# Side-chain substitutions in an antibody Fv against ubiquitin-related modifier 1

The antibody Fv in this series covers a patch of β-strands, a neighboring glycine-rich loop and part of the C-terminal tail of a plant (Euphyllophyta) ubiquitin-related modifier 1 homolog. This surface mixes hydrophobic side chains, exposed backbone and charged residues. All structures and binding outcomes described here come from computation, and none has been measured.

Target sequence: MQLTLEFGGGLELLCDSVKSHNINVDPQDGEKQLTMKNLLSWVRTNVIKERPEMFMKGDSVRPGVLVLVNDTDWELSGQLETVLEEKDNVVFISTLHGG

Starting Fv: VH: EVQLVESGGGLVQPGGSLRLSCAASGFKFRHSVMNWVRQAPGKGLEWVGEIGLKNLGGTTHYAESVKGRFTISRDDSKNSLYLQMNSLKTEDTAVYYCAREIVIPMHGDSQQRTFDPWGQGTTVTVSS VL: DIVMTQTPLSLSVTPGQPASISCKSSQSLVDSHGGRNLNWVLQKPGQSPQRLIYEASNRASGVPDRFSGSGSGTDFTLKISRVEAEDVGVYYCMQTLGLPTFGQGTKLEIK

Binder residues are marked VH or VL and numbered sequentially along each chain, not by an antibody scheme. Each step alters the template, the best design so far, and is compared with it.

## Step 1: VH R113Y

What happens when tyrosine replaces this arginine late in CDR-H3?

Result: The variant is a poorer predicted binder, so the template stays. VH Arg113 rests against target Leu96, whereas the tyrosine variant cannot be placed reliably. A rigid ring may fit less easily than an aliphatic chain.

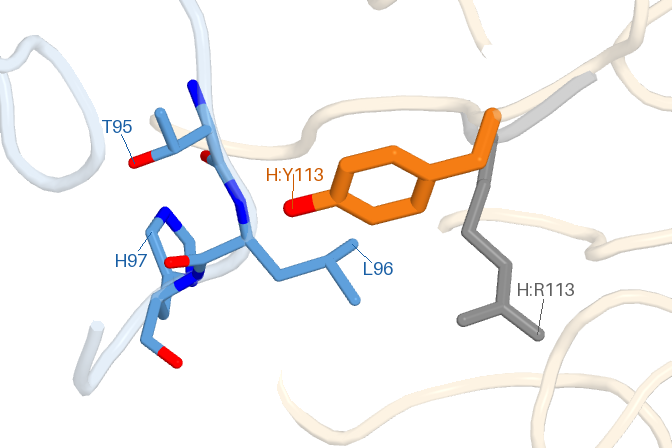
VH R113Y overlaid on the earlier pose near target Thr95, Leu96 and His97, with the old side chain gray, the new one orange and target residues blue. These views use one predicted model apiece and draw its polar contacts as dashes; the discussion ignores those that don't recur across predictions.

## Step 2: VH G108A

How does adding a methyl group in the middle of CDR-H3 affect the design?

Result: It underperforms in silico and is dropped. The backbone of VH Gly108 hydrogen-bonds to target Arg62, but the alanine variant has no dependable modelled position. The loop may need a conformation that glycine adopts more readily.

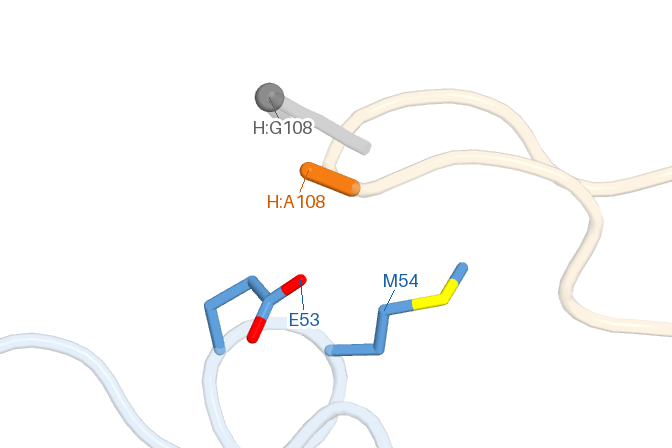
VH G108A beside target Glu53 and Met54.

## Step 3: VH H107P

What does proline do in place of the adjacent CDR-H3 histidine?

Result: It brings a large predicted gain and enters the template. Both residues contact target Met54. VH Leu53 now reaches target Ile93, while VH Pro105 leaves target Leu11 and VH Gly108 loses its bond to target Arg62. Proline restricts the backbone and may hold the loop in a favorable shape.

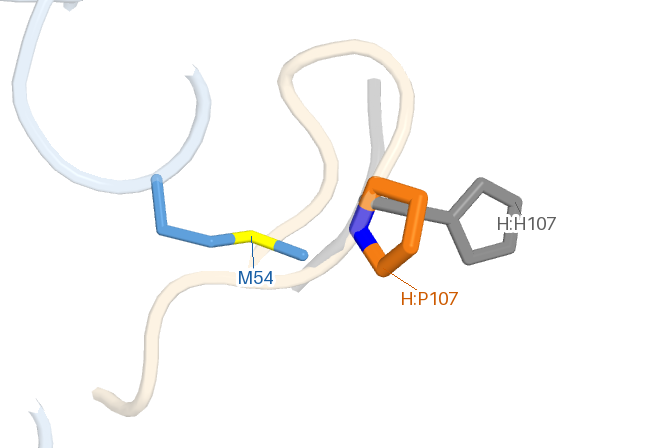
VH H107P next to target Met54.

## Step 4: VH D109Y

How does the design fare when a CDR-H3 aspartate becomes aromatic?

Result: It is predicted to bind far more weakly, and aspartate stays. VH Asp109 forms a salt bridge with target Lys57, lies against Pro63 and has a backbone hydrogen bond to His97. Tyrosine cannot supply the charge pair, a plausible cause, although the variant's placement is uncertain.

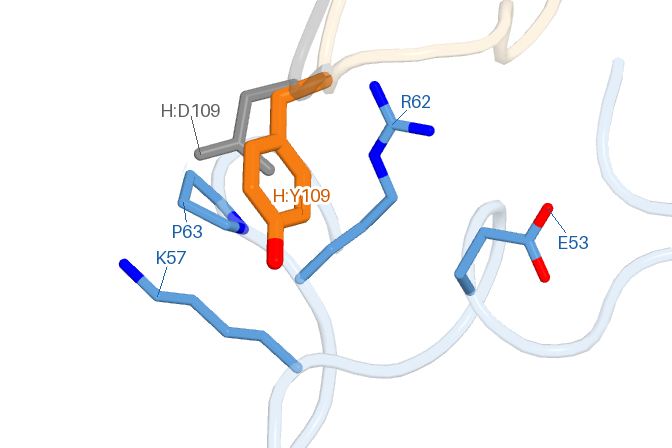
VH D109Y among target Glu53, Lys57, Arg62 and Pro63.

## Step 5: VH I102P

What follows from putting proline near the start of CDR-H3?

Result: The predicted loss is large, and the template stands. VH Ile102 sits against target Gly9, while the variant yields no trustworthy arrangement. Proline may distort the neighboring backbone, where VH Val103 hydrogen-bonds to that same glycine.

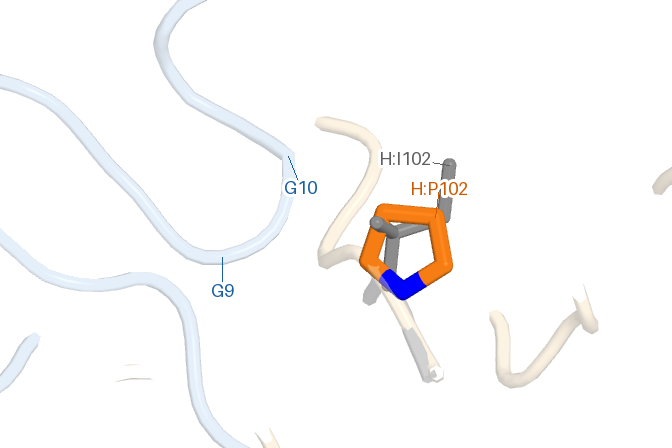
VH I102P overlaid on the earlier pose near target Gly9 and Gly10.

## Step 6: VH N55V

How does valine compare with asparagine in CDR-H2?

Result: The variant is a better predicted binder and becomes the template. Either side chain touches target Leu68. Nonpolar valine probably suits this leucine better than an amide, which is costly to remove from water.

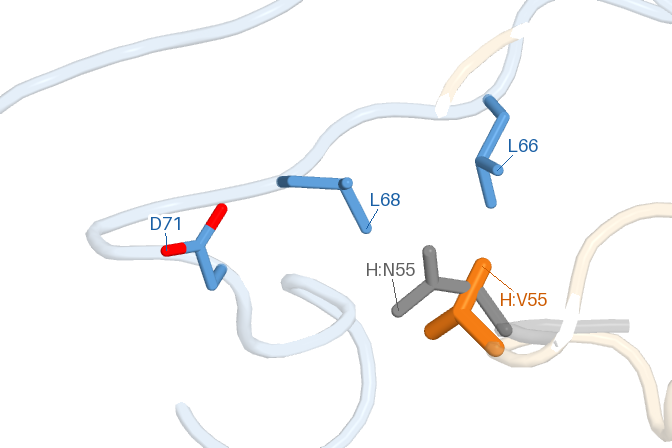
VH N55V with target Leu66, Leu68 and Asp71.

## Step 7: VH L53Y and VL S32R

What comes of pairing tyrosine in CDR-H2 with arginine in CDR-L1?

Result: The pair is predicted to destabilize the complex greatly and is discarded. VH Tyr53 keeps the leucine's contact with target Ile93 and adds Thr95. VL position 32 has no consistent target contact before or after. These contacts do not explain the loss, and neither substitution can be singled out.

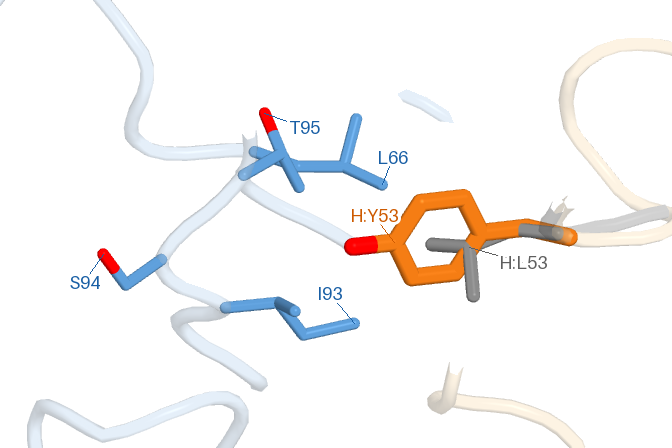
VH L53Y near target Leu66, Ile93, Ser94 and Thr95.

## Step 8: VH K28E and VH V103W

What if a charge reversal in CDR-H1 accompanies tryptophan in CDR-H3?

Result: The combination underperforms in silico and is not kept. VH Lys28 forms a salt bridge with target Glu6, so glutamate puts like charges together. VH Trp103 retains valine's contacts, but VH Asp109 and VH Gln111 lose hydrogen bonds to target His97, with the glutamine gaining one to target Ser94. Repulsion, loop rearrangement or both could be responsible.

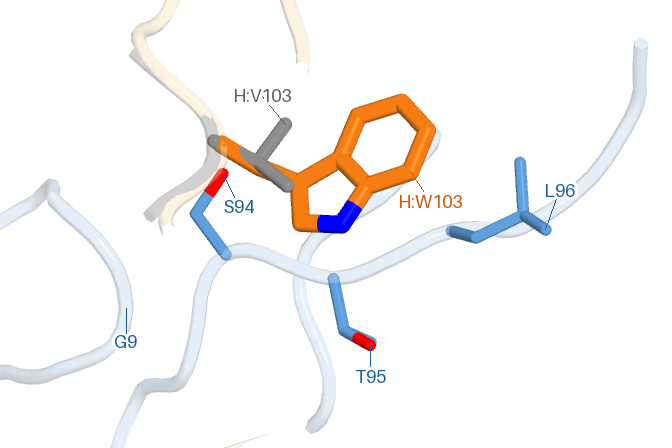
VH V103W beside target Gly9, Ser94, Thr95 and Leu96.

## Step 9: VH H31V and VH Q111R

How do valine in CDR-H1 and arginine in CDR-H3 perform together?

Result: They make a much poorer predicted binder, leaving the template unchanged. VH His31 covers target Val91 and Ile93, whereas valine reaches only Ile93. VH Arg111 keeps glutamine's bond to the target Thr95 backbone but trades His97 for Gly64 and Leu96. Backbone bonds from VH Gly26 and VH Asp109 also disappear. Either substitution may contribute.

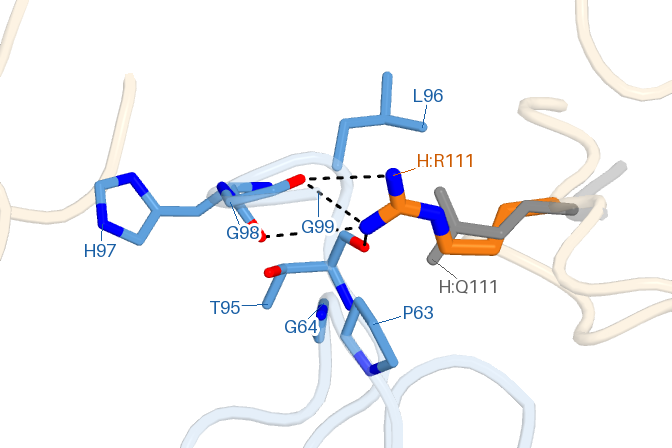
VH Q111R with target Pro63, Gly64 and Thr95 through Gly99.

## Step 10: VH P105I

What is the effect of exchanging a CDR-H3 proline for isoleucine?

Result: Binding is predicted to be far weaker, so proline remains. VH Pro105 lies on target Met54, while isoleucine meets target Arg62 instead. VH Ile104 also leaves target Leu13. New salt bridges to target Glu12 and Arg62 do not compensate, suggesting that proline organizes the loop's fit.

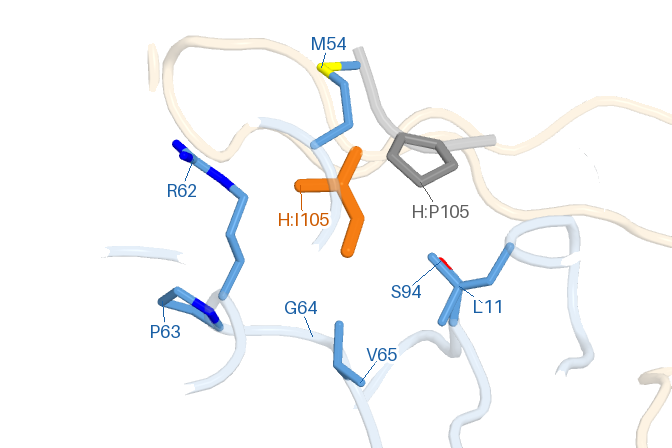
VH P105I amid target residues including Leu11, Met54 and Arg62.

## Step 11: VH V103R

How does the complex respond to arginine at this CDR-H3 valine?

Result: A large predicted loss rules it out. VH Arg103 preserves valine's contacts with target Gly9 and Ser94 through Leu96, and adds a bond to the Thr95 backbone. However, VH Gln111 loses its own bond there, and VH Asp109 its bond to target His97. A long, charged side chain may unsettle its neighbors.

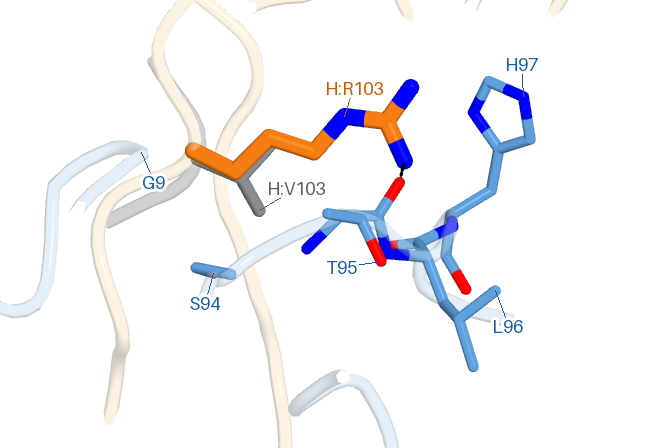
VH V103R near target Gly9 and Ser94 through His97.

## Step 12: VH Q111G

What happens when this CDR-H3 glutamine becomes glycine?

Result: The variant is a poorer predicted binder and is set aside. VH Gln111 hydrogen-bonds to the backbone of target Thr95 and His97, while glycine only grazes target Arg62 and Leu96. The amide appears to help secure the target's tail.

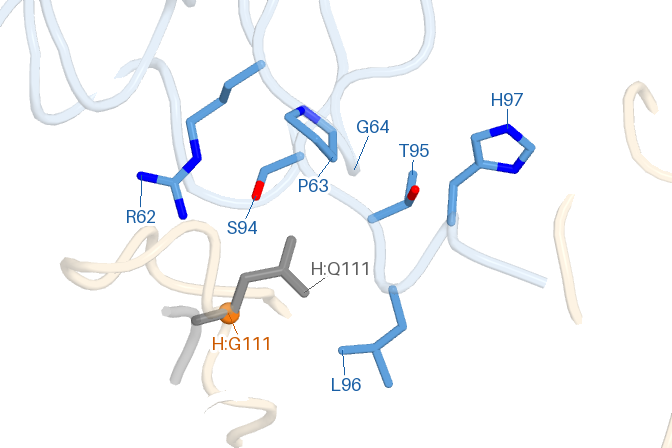
VH Q111G with target Arg62 through Gly64 and Ser94 through His97.

## Step 13: VH Q111D and VL H33L

What about aspartate at the same position, together with leucine in CDR-L1?

Result: The pair underperforms by a wide margin in silico and is dropped. VH Asp111 forms a salt bridge with target Arg62 in place of glutamine's tail bonds, and VH Ser110 loses its bond to that arginine. VL Leu33 lacks the histidine's contact with target Gly99. Both substitutions give up tail contacts, so either could matter.

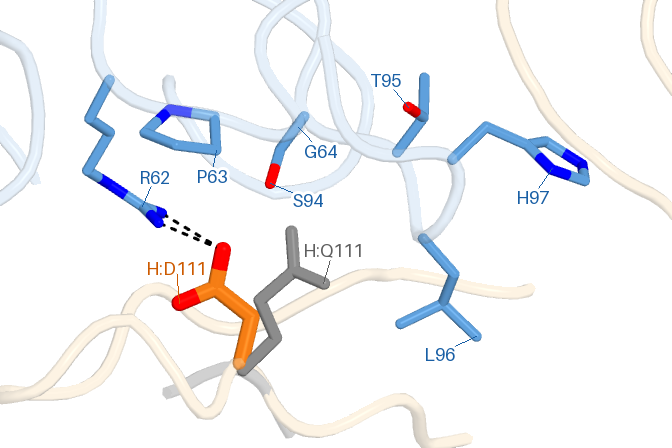
VH Q111D with target Arg62 through Gly64 and Ser94 through His97.

## Step 14: VH G26Y

How does tyrosine fare in place of a CDR-H1 glycine?

Result: Predicted binding is essentially unchanged, and the template keeps glycine. A backbone hydrogen bond from VH Gly26 to target Lys19 gives way to a glancing contact, suggesting that this bond contributes little.

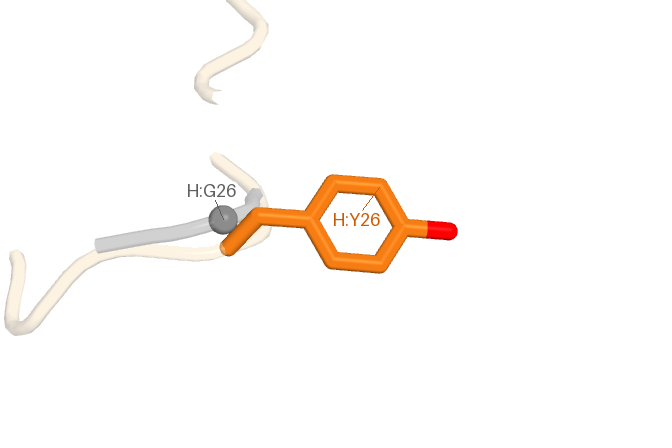
VH G26Y, with no target residue close enough to be drawn.

## Step 15: VH S32Y

What does tyrosine do in place of a CDR-H1 serine?

Result: It is predicted to stabilize the complex and is carried forward. VH Ser32 has no lasting target contact. Tyrosine lies over target Gly8 and Gly9 and hydrogen-bonds to the Gly9 backbone and Glu12, although VH Ile102 loses its packing on that glycine. Glycines leave the backbone exposed, which probably suits a flat ring.

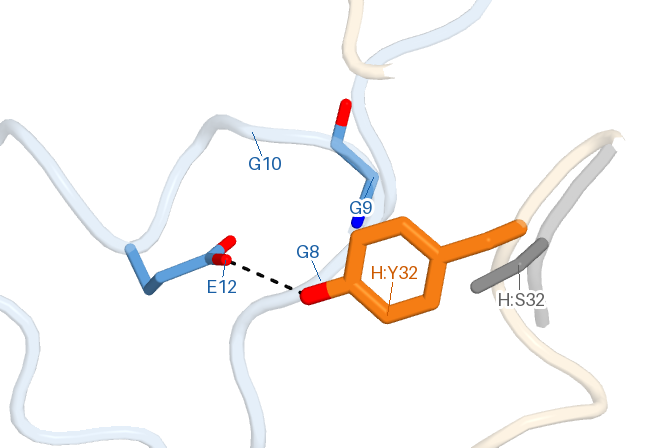
VH S32Y beside target Gly8, Gly9, Gly10 and Glu12.

## Step 16: VH R113I

How does isoleucine compare with arginine late in CDR-H3?

Result: The two are about level in silico, so arginine stays. Each rests on target Leu96, which suggests that aliphatic contact matters more here than charge.

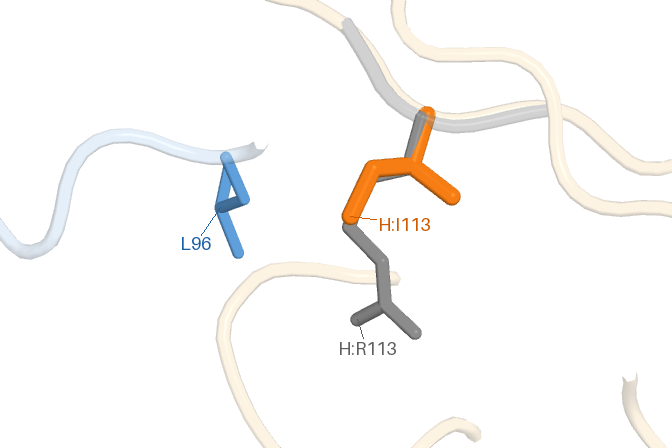
VH R113I next to target Leu96.

## Step 17: VH F27L and VH Y32V

What if two CDR-H1 aromatic residues become aliphatic?

Result: The variant is predicted to bind more weakly, and both rings are retained. VH Leu27 loses phenylalanine's marginal contact with target Lys19, and VH Val32 loses all of tyrosine's contacts with target Gly8, Gly9 and Glu12. The tyrosine's removal seems the likelier cause, though this step does not isolate it.

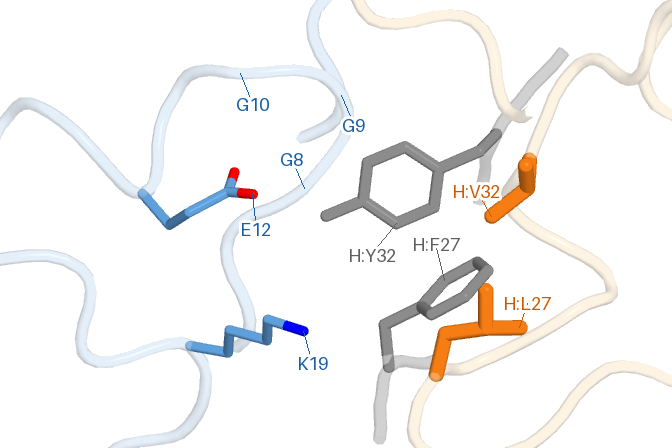
VH Y32V and VH F27L with target Gly8 through Gly10, Glu12 and Lys19.

## Step 18: VH K28F and VH I102L

What comes of phenylalanine in CDR-H1 combined with leucine in CDR-H3?

Result: The pair outperforms the template in silico and is adopted. VH Phe28 lies against target Glu6, Lys19 and Ser20, while VH Arg30 takes over lysine's salt bridge to Glu6. VH Leu102 settles on target Gly10, which isoleucine only brushes, and VH Tyr32 loses its bond to target Gly9. Added packing may explain the gain, but the credit cannot be divided.

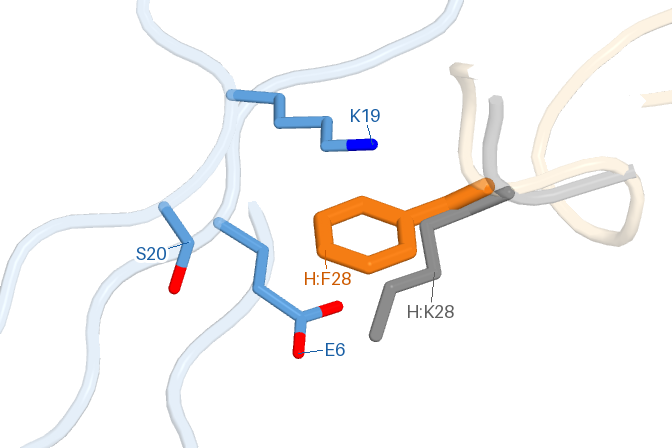
VH K28F near target Glu6, Lys19 and Ser20.

## The final design

The best design carries VH K28F, S32Y, N55V, I102L and H107P, with VL unchanged. It is a far better predicted binder than the start, and its interface is modelled with confidence.

Final Fv: VH: EVQLVESGGGLVQPGGSLRLSCAASGFFFRHYVMNWVRQAPGKGLEWVGEIGLKVLGGTTHYAESVKGRFTISRDDSKNSLYLQMNSLKTEDTAVYYCARELVIPMPGDSQQRTFDPWGQGTTVTVSS VL: DIVMTQTPLSLSVTPGQPASISCKSSQSLVDSHGGRNLNWVLQKPGQSPQRLIYEASNRASGVPDRFSGSGSGTDFTLKISRVEAEDVGVYYCMQTLGLPTFGQGTKLEIK

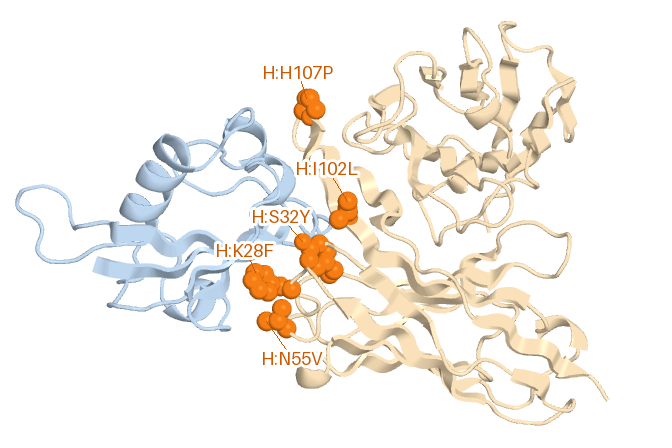
The whole final complex, with the target pale blue, the binder pale orange and side chains that differ from the start as orange spheres.

## What this target wants from a binder

The predictions favor an interface carried by VH, especially CDR-H3. VH Pro105 and Pro107 meet target Met54 and, with VH Gly108, probably shape the loop. Compact VH Val103 pairs with the target Gly9 backbone, acidic VH Asp109 complements target Lys57, and the amide of VH Gln111 bonds to the tail backbone. At VH position 113, arginine and isoleucine serve about equally.

Elsewhere, they favor aliphatic VH Leu53, Val55 and Leu56 against the target's hydrophobic strands, and VH Tyr32 over its glycines. VH Phe28 and Leu102 are supported only as a pair.

The predictions argue against proline at VH 102, arginine at VH 103, isoleucine at VH 105, alanine at VH 108, glycine at VH 111 and tyrosine at VH 109 or 113. They also caution against adding a hydrogen bond or salt bridge at the expense of the existing CDR-H3 contacts.